Target: Protein GrpE, from the Bacteroidota/Chlorobiota group: MTEREIPISDEKEEGMSEEQVKPEERSEHHEELAGVEHHVVEGVDHDAVVEMLEKRIQELEGENETLRDQRLRAIADLDNTRRRAEQDVMTTVQYANEGLLKKLLPIVDDFERSVESATEEQGTDPFVKGVAMIRSKLAKLLEEEGVERIEAVGQPFDVELHEAMMRQPSDKPEDIILTELEPGYTYKGKVIRHAKVIVSAGE

Starting binder, an antibody Fv with a heavy chain (HC) and a light chain (LC), each numbered sequentially: VH: EVQLQQSGADLVKPGASVKLSCTASGFLFTLYDIHWVKQRPEQGLEWIGRIRLYSLVAKYDPKFQGKATITTDTSSNTAYLQLSSLTSEDTAVYYCASAHIKSPGKMDYWGQGTSVTVSS VL: DIQMTQSPASLSASVGETVTITCRASGNISHRLAWYQQKQGKSPQLLVYSASVLADGVPSRFSGSGSGTQYSLKINSLQPEDFGSYYCQHSYSLPYTFGGGTKLEIK

Computed backbone of the complex, before any changes:
Amino acid sequence: MTEREIPISDEKEEGMSEEQVKPEERSEHHEELAGVEHHVVEGVDHDAVVEMLEKRIQELEGENETLRDQRLRAIADLDNTRRRAEQDVMTTVQYANEGLLKKLLPIVDDFERSVESATEEQGTDPFVKGVAMIRSKLAKLLEEEGVERIEAVGQPFDVELHEAMMRQPSDKPEDIILTELEPGYTYKGKVIRHAKVIVSAGE
Amino acid sequence: EVQLQQSGADLVKPGASVKLSCTASGFLFTLYDIHWVKQRPEQGLEWIGRIRLYSLVAKYDPKFQGKATITTDTSSNTAYLQLSSLTSEDTAVYYCASAHIKSPGKMDYWGQGTSVTVSS
Amino acid sequence: DIQMTQSPASLSASVGETVTITCRASGNISHRLAWYQQKQGKSPQLLVYSASVLADGVPSRFSGSGSGTQYSLKINSLQPEDFGSYYCQHSYSLPYTFGGGTKLEIK
Repeated sequence: MTEREIPISDEKEEGMSEEQVKPEERSEHHEELAGVEHHVVEGVDHDAVVEMLEKRIQELEGENETLRDQRLRAIADLDNTRRRAEQDVMTTVQYANEGLLKKLLPIVDDFERSVESATEEQGTDPFVKGVAMIRSKLAKLLEEEGVERIEAVGQPFDVELHEAMMRQPSDKPEDIILTELEPGYTYKGKVIRHAKVIVSAGE
Repeated sequence: EVQLQQSGADLVKPGASVKLSCTASGFLFTLYDIHWVKQRPEQGLEWIGRIRLYSLVAKYDPKFQGKATITTDTSSNTAYLQLSSLTSEDTAVYYCASAHIKSPGKMDYWGQGTSVTVSS
Repeated sequence: DIQMTQSPASLSASVGETVTITCRASGNISHRLAWYQQKQGKSPQLLVYSASVLADGVPSRFSGSGSGTQYSLKINSLQPEDFGSYYCQHSYSLPYTFGGGTKLEIK
């Protein structure tokens, strides 16, 4: 309906003339012969023309309905495609850094191990404090990005979060985590590395 | 052994601020969280927040945001709780407690508490 | 935020009795529950963590149990030194909310 791109001058006809029923006003109206001006187009059967036009109108209405259905389907398809694309973009942004963060975890482990190996006396050494501060800055960066340490020691074993490397007898209840061999982490709630642990076998 | 020594009692006026300290010994300080807990007279315990010394990030109960600020001086193994815009509702004993980062829900060492009294 | 509902608010019992204190969480806390004892005029002391694990040095007459949203602390053969206040606390998510407390008085 909008004249989007079709040359408008075309409407020169559309707006016009149209024999639009030049026989238009007639209309079948009328068979009273007295006083009627005979403007007869010879060789034309008015009933046949009307039937032909009615058939054409019905065909055009059918085509219009088909095109309307196609348009509605296309609009629905476009909306579904857009919605899916928006979801894909959100997921990609949400997890964009996962690969890099996984590669950083061994470096974080090395810093933690270095600090944990220090005695309390060594912990007053400016160099050891410097290493601990660097580790703290890295840990803060990871936390701000949505990386969180998985709770392990003292917790019940959970296969979704932990990987049991061995079971040991202990005075703690069965399946309580005794030792964290390697820290685990989540990234925005997704486990990116399971914690490696030793669990209690009970007594 | 981990020990937590808190600053002494404080008497303050309404509208003022106070800064409480909690000094730790017997641990490698960056391996712990320091929690702050409030107890009004004859009342139960309320968790205020904690600072994770491992990452130097503080987190708070929403009802204490704007009231409480938790900071640390890592060179002196000290955590601080600052309370602002004091009212009579802030009159309480304030405890610090530590938890190892490997067991963050296990607050197994507690300071002796600091009494704060807000009076006109 | 997860709220902890602790009951009873107060409890009287005789030496030698067994008592049970309960905590209900408003959501699943997956065994991330601790129990604390606070004697008059003293700091709280950890008794139980991870719902059922006794802290070092805690007598075996204390035991914790529960899962999901329901947890309990049981004290067998009550001793005179056991009177005081008891608090549960979850550590499932921030904030780490305490229960309202239970005052245990010895008859």

Everything said here about structure and binding was inferred by computation; none of it was observed in an experiment.

## Mutant 1: HC Pro104Arg, LC Tyr96Trp

Effect on affinity, HC Pro104Arg with LC Tyr96Trp: none expected, so the starting design stayed the best design so far. HC Pro104, in CDR-H3, had rested against target Glu151. Arg104 made only glancing contact with target Arg149 and Glu151. LC residue 96, in CDR-L3, had no lasting target contact as Tyr or as Trp. HC Arg52 gained a salt bridge with target Glu143, while HC Leu28 lost its contact with target Ala118. An arginine between a basic and an acidic residue may gain about as much as it loses.

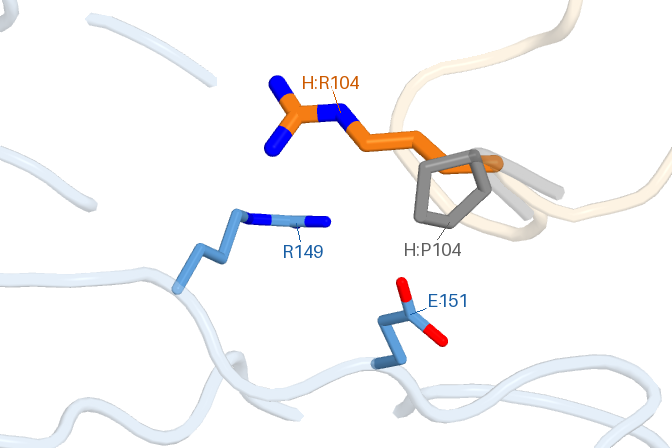
HC Pro104Arg beside target Arg149 and Glu151, with the old side chain in gray, the new one in orange and the target residues in blue. In every panel, a dashed line is a polar contact in that particular model; the description keeps to bonds found in a majority of the models.

## Mutant 2: HC Thr30Phe, HC Val57Ile

Logged against the best design so far, HC Thr30Phe plus HC Val57Ile was predicted to be better, and both mutations were carried forward. HC Thr30, in CDR-H1, had hydrogen-bonded to target Arg135. Phe30 lay against target Lys129, Ala132 and Met133, and its backbone hydrogen-bonded to Arg135. In CDR-H2, Ile57 kept the contacts of Val57 with target Lys140 and Glu143. HC Thr74 (through its backbone) and HC Asn77 also gained hydrogen bonds to Lys129. The likeliest reason is that a large nonpolar ring suits the Ala132 and Met133 surface, though the pair was tested together.

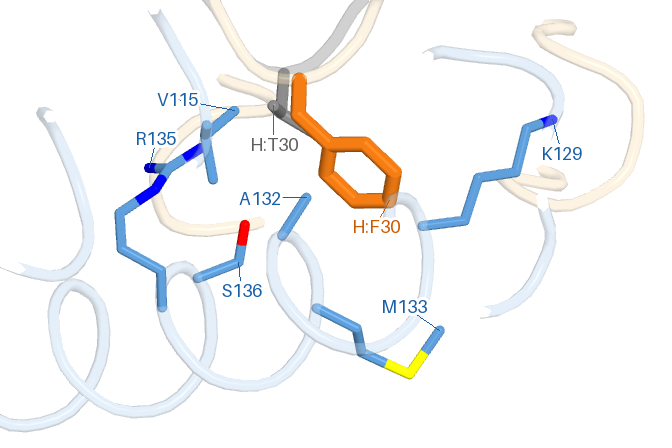
HC Thr30Phe with target Val115, Lys129, Ala132, Met133, Arg135 and Ser136.

## Mutant 3: HC Tyr54Phe, HC Lys102Tyr

Taken together, HC Tyr54Phe and HC Lys102Tyr appeared to disfavor binding strongly in the prediction, and neither was kept. In the best design so far, HC Tyr54 in CDR-H2 hydrogen-bonded to target Glu112, lay against Arg135 and Ala139, and used its backbone to hydrogen-bond to Arg135 and Ser136. HC Lys102, in CDR-H3, formed a salt bridge with target Glu116 and touched Val153, despite sitting near the like-charged Arg149. The model gave no trustworthy placement for the mutant, so its new contacts cannot be read. Tyrosine cannot replace lysine's positive charge opposite Glu116, which may be part of the cost.

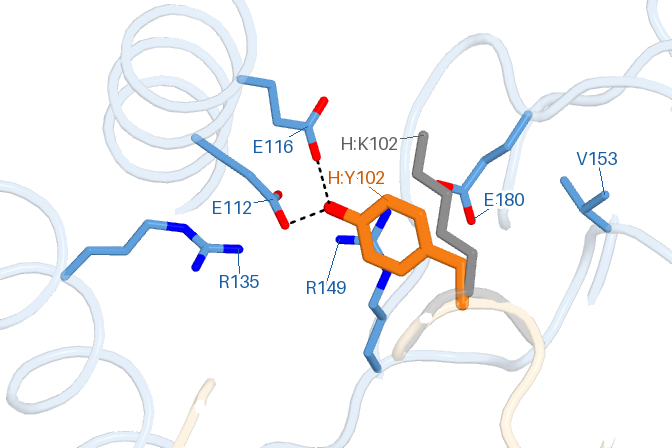
HC Lys102Tyr with target Glu112, Glu116, Arg135, Arg149, Val153 and Glu180.

## Mutant 4: HC Leu31Gln, HC Gly105Arg

Let's talk about HC Leu31Gln and HC Gly105Arg. The pair was predicted to help binding to the target, and it became part of the best design so far. HC Leu31, in CDR-H1, had lain against target Val115 and Glu116; Gln31 instead hydrogen-bonded to target Glu112 and Arg135. In CDR-H3, Gly105 had only grazed target Glu151, whereas Arg105 formed a salt bridge with it. HC Ser103 and LC Tyr49 gained contacts with target Val153 and Gly154, while LC His31 lost Pro156. Both new side chains plausibly suit their polar or charged neighbors, but the gain cannot be divided between them.

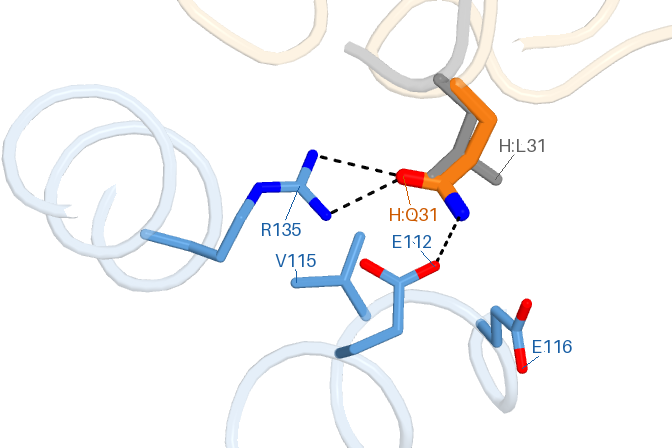
HC Leu31Gln with target Glu112, Val115, Glu116 and Arg135.

## Mutant 5: HC Leu53Gly, HC Tyr54Glu

With HC Leu53Gly and HC Tyr54Glu, both in CDR-H2, the binder was predicted to hold the target less firmly, and the best design so far was unchanged. HC Leu53 had made a backbone hydrogen bond to target Ser136; Gly53 had no stable contact. Glu54 kept the contacts of Tyr54 with Arg135, Ala139 and Ser136 and added a salt bridge with Arg135, but it also sat near the like-charged Glu112. HC Gln31 lost its hydrogen bonds to Glu112 and Arg135, and the HC Phe30 backbone lost its own to Arg135. Repulsion from Glu112 may have outweighed the new salt bridge.

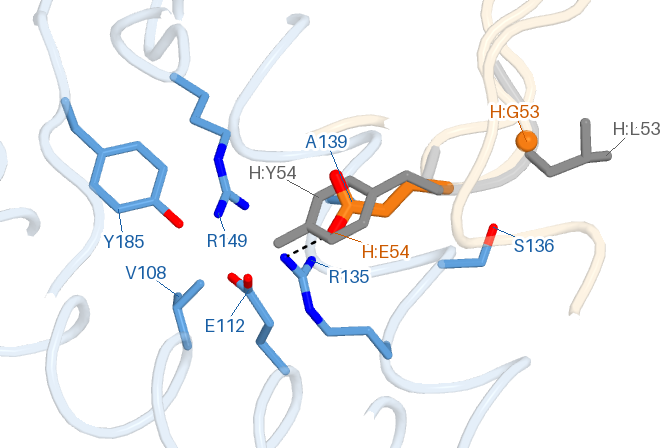
HC Tyr54Glu and HC Leu53Gly with target Val108, Glu112, Arg135, Ser136, Ala139, Arg149 and Tyr185.

## Mutant 6: HC Gln31Leu, HC Ile57Val

The HC Gln31Leu, HC Ile57Val variant looked like a worse binder than the best design so far, by prediction, and was set aside. Each mutation restored the starting residue. Leu31 gave up the hydrogen bonds of Gln31 to target Glu112 and Arg135 and returned to Val115 and Glu116. Val57 still touched target Lys140 and Glu143, as Ile57 had. The lost polar contacts at position 31 are the clearest candidate cause, although the smaller side chain at 57 may also have contributed.

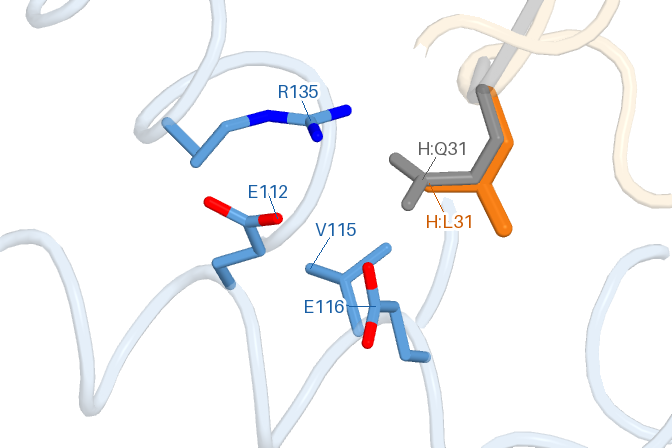
HC Gln31Leu with target Glu112, Val115, Glu116 and Arg135.

## Mutant 7: HC Tyr54Arg, HC Leu56Ile

Effect on affinity, HC Tyr54Arg with HC Leu56Ile: predicted detrimental, so neither was carried forward. Arg54 kept the contacts of Tyr54 with target Arg135, Ala139 and Ser136, and added a salt bridge with Glu112 and a hydrogen bond to Tyr185. It also came close to two target residues of its own charge, Arg135 and Arg149. Ile56 touched target Met133 and Ser136 just as Leu56 had. HC Gln31 lost its hydrogen bond to Glu112, and HC Leu53 lost its backbone hydrogen bond to Ser136. Crowding of positive charge may explain the result.

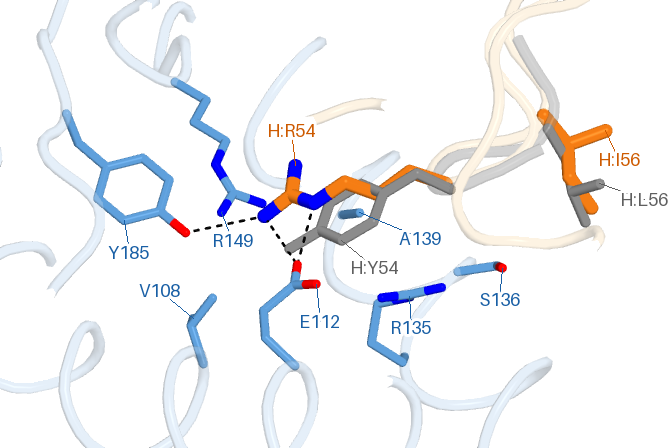
HC Tyr54Arg and HC Leu56Ile with target Val108, Glu112, Arg135, Ser136, Ala139, Arg149 and Tyr185.

## Mutant 8: HC Leu28Phe, HC Pro104Gly

Logged against the best design so far, HC Leu28Phe plus HC Pro104Gly was predicted to be equivalent, and the earlier design was retained. In CDR-H1, Leu28 had only skimmed the target; Phe28 settled against target Ala118, Gly123, Val128 and Ala132. In CDR-H3, Gly104 lost most of the contact Pro104 had made with target Glu151. LC Arg32 gained a salt bridge with Glu151, while LC Asp56 lost one with Lys172. Gains and losses may simply have balanced.

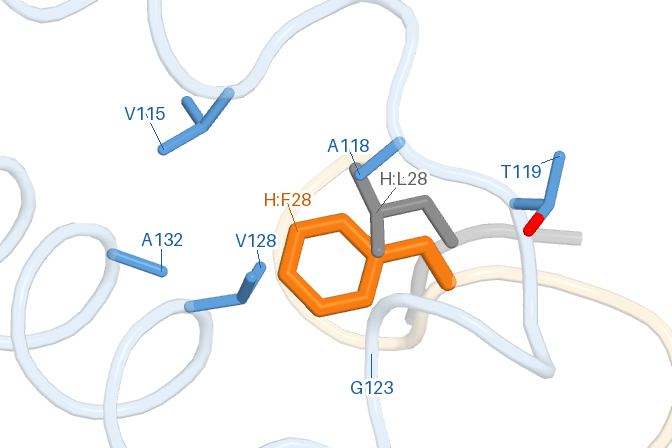
HC Leu28Phe with target Val115, Ala118, Thr119, Gly123, Val128 and Ala132.

## Mutant 9: HC Gly26Met, HC Lys106Ile

Taken together, HC Gly26Met and HC Lys106Ile appeared to favor binding in the prediction, and both entered the best design so far. The direct contacts do little to explain this. In CDR-H1, Gly26 had made a backbone hydrogen bond to target Glu120, and Met26 made no lasting contact. In CDR-H3, Lys106 had touched nothing, and Ile106 only brushed target Val153 and Gly154. Nearby, HC Phe27 gained contacts with target Thr119 and Glu120, and HC Phe30 gained one with Ser136. Which mutation mattered remains open.

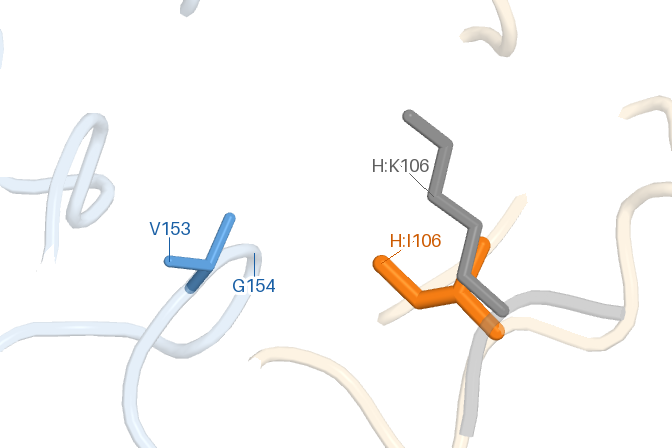
HC Lys106Ile with target Val153 and Gly154.

## Mutant 10: HC Ile57Val, LC Val53Thr

Let's talk about HC Ile57Val and LC Val53Thr. The pair was predicted to hurt binding to the target badly, and the best design so far stood. HC Val57 kept the contacts with target Lys140 and Glu143. LC Val53, in CDR-L2, had lain against target Pro173 and Ile176; Thr53 made only slight contact with Lys172. HC Ser75 also lost its backbone hydrogen bond to Lys129. A more polar side chain probably suits the Pro173 and Ile176 surface less well, but that alone hardly accounts for so large a drop.

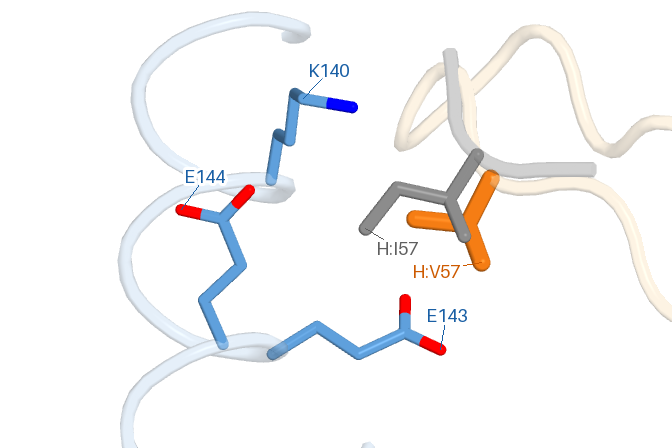
HC Ile57Val with target Lys140, Glu143 and Glu144.

## Mutant 11: HC Phe30Tyr, HC Ala99Gln

With HC Phe30Tyr and HC Ala99Gln, the binder was predicted to hold the target far less firmly, and neither mutation was kept. Tyr30 preserved every listed contact of Phe30: target Ala132, Met133 and Ser136, plus the backbone hydrogen bond to Arg135. Residue 99, in CDR-H3, had no stable target contact before or after. HC Lys102 gained a salt bridge with target Glu112, while HC Ile101 lost its contact with Arg149 and HC Thr74 its contact with Met133. These shifts do not explain the size of the loss.

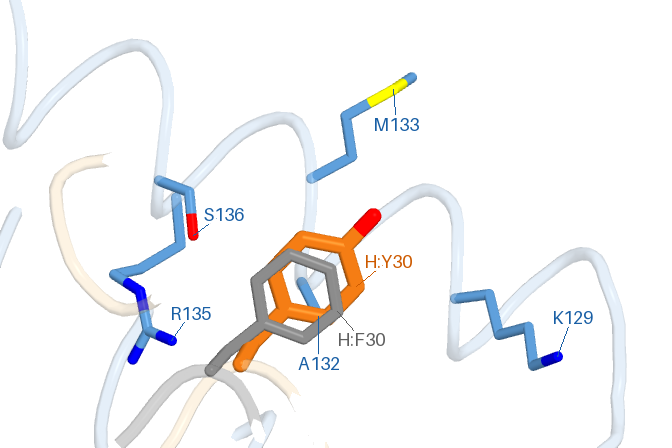
HC Phe30Tyr with target Lys129, Ala132, Met133, Arg135 and Ser136.

## Mutant 12: HC Ser55Ala, HC Leu56Glu

The HC Ser55Ala, HC Leu56Glu variant looked like a far worse binder than the best design so far, by prediction, and was dropped. Both positions are in CDR-H2. Ala55 still touched target Ala139 but lost the hydrogen bond of Ser55 to Glu143. Leu56 had rested on target Met133 and Ser136; Glu56 had no lasting contact. HC Phe30 also lost its contacts with Met133 and Ser136 and its backbone hydrogen bond to Arg135. A charged side chain is probably a poor match for Met133.

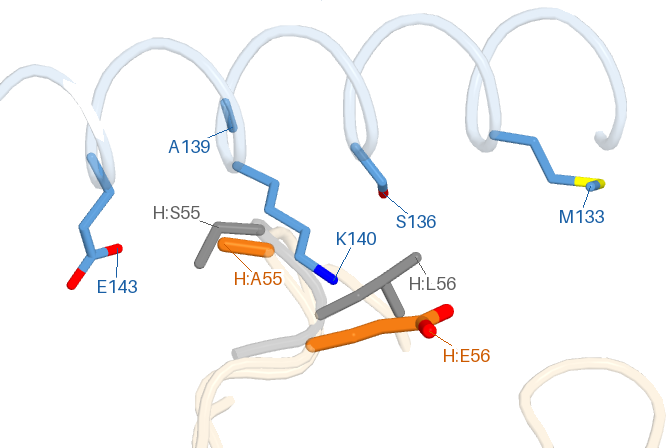
HC Ser55Ala and HC Leu56Glu with target Met133, Ser136, Ala139, Lys140 and Glu143.

## Mutant 13: HC Ile57Val, HC Pro104Phe

Effect on affinity, HC Ile57Val with HC Pro104Phe: predicted detrimental, leaving the best design so far in place. Val57 kept target Glu143 but lost Lys140. Phe104 exchanged the Glu151 contact of Pro104 for target Val153, Gly154, Lys172 and Leu178. HC Arg52 gained a salt bridge with Glu151, but HC Ile101 lost Arg149 and the HC Ser75 backbone lost its hydrogen bond to Lys129. The bulky ring may have disturbed its neighbors despite finding nonpolar contacts.

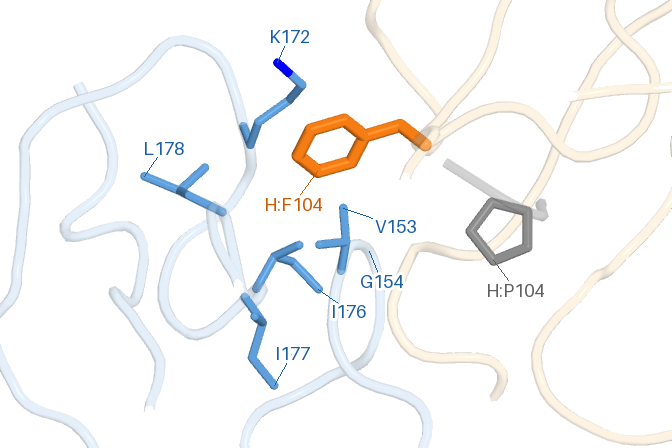
HC Pro104Phe with target Val153, Gly154, Lys172, Ile176, Ile177 and Leu178, the old binder laid onto the new pose.

## Mutant 14: HC Phe30Pro, HC Lys59Arg

Logged against the best design so far, HC Phe30Pro plus HC Lys59Arg was predicted to be far worse, and it went no further. Phe30 had been lying against target Ala132, Met133 and Ser136, with its backbone hydrogen-bonded to Arg135. HC Lys59, in CDR-H2, had only grazed target Glu143. The mutant's pose was too uncertain to read. Proline lacks the aromatic ring, a likely loss here, whereas Lys59Arg at least preserves the charge.

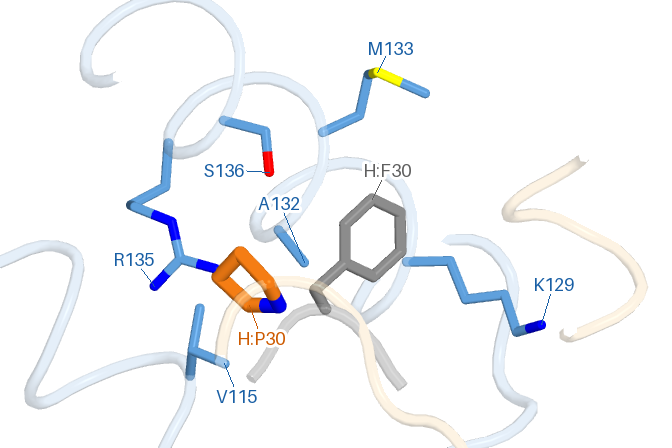
HC Phe30Pro with target Val115, Lys129, Ala132, Met133, Arg135 and Ser136, the variant laid onto the earlier design's pose.

## Mutant 15: HC Gln31Leu, HC Pro104Arg

Taken together, HC Gln31Leu and HC Pro104Arg appeared to disfavor binding strongly in the prediction, and the best design so far was kept. Gln31 had hydrogen-bonded to target Glu112 and Arg135 and touched Val115; Pro104 had rested against target Glu151. No reliable pose emerged, so the replacements' contacts are unknown. Leucine cannot make the side-chain hydrogen bonds of glutamine, which may account for part of the loss.

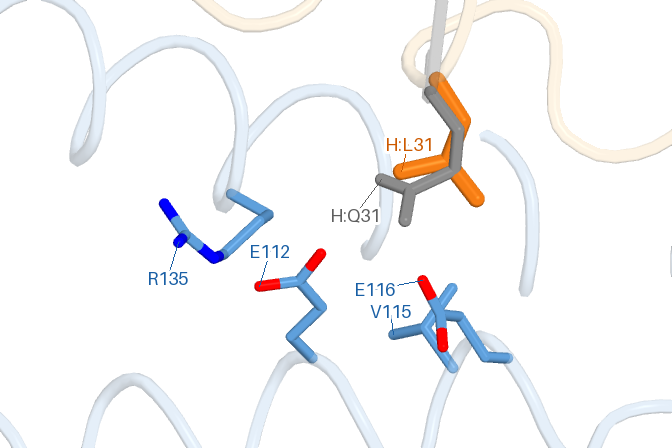
HC Gln31Leu with target Glu112, Val115, Glu116 and Arg135.

## The best design and what this target wants

The overall best was mutant 9, predicted to bind far better than the start. It carries HC Gly26Met, Thr30Phe, Leu31Gln, Val57Ile, Gly105Arg and Lys106Ile: VH: EVQLQQSGADLVKPGASVKLSCTASMFLFFQYDIHWVKQRPEQGLEWIGRIRLYSLIAKYDPKFQGKATITTDTSSNTAYLQLSSLTSEDTAVYYCASAHIKSPRIMDYWGQGTSVTVSS VL: DIQMTQSPASLSASVGETVTITCRASGNISHRLAWYQQKQGKSPQLLVYSASVLADGVPSRFSGSGSGTQYSLKINSLQPEDFGSYYCQHSYSLPYTFGGGTKLEIK

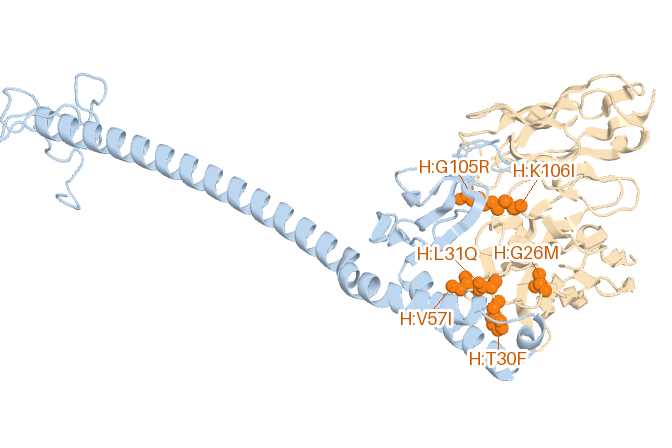
The whole final complex, with the target in pale blue, the binder in pale orange and the side chains that differ from the start as orange spheres.

The predictions favor a heavy chain that does most of the work. At HC 30 they favor phenylalanine against target Ala132 and Met133; tyrosine and proline both came out far worse, each with a partner mutation. At HC 31 they favor a polar glutamine between target Glu112 and Arg135, since both returns to leucine scored worse in company. HC 54 is best left as tyrosine: phenylalanine, glutamate and arginine all sat in weaker pairs, and either charge meets its like on the target.

Beside it, HC Leu53, Ser55 and Leu56 are worth keeping, with glutamate at 56 a particular risk next to Met133. Isoleucine at HC 57 was consistently on the better side, though never tested alone. In CDR-H3, Lys102 opposite Glu116 and Arg105 opposite Glu151 match charge to charge. HC 104 looks more tolerant: arginine and glycine each appeared in a neutral pair, while phenylalanine appeared in a worse one. On the light chain, a nonpolar residue at 53 seems to suit Pro173 and Ile176. The benefit of Met26 and Ile106 is predicted but unexplained, so it is the least safe lesson to generalize.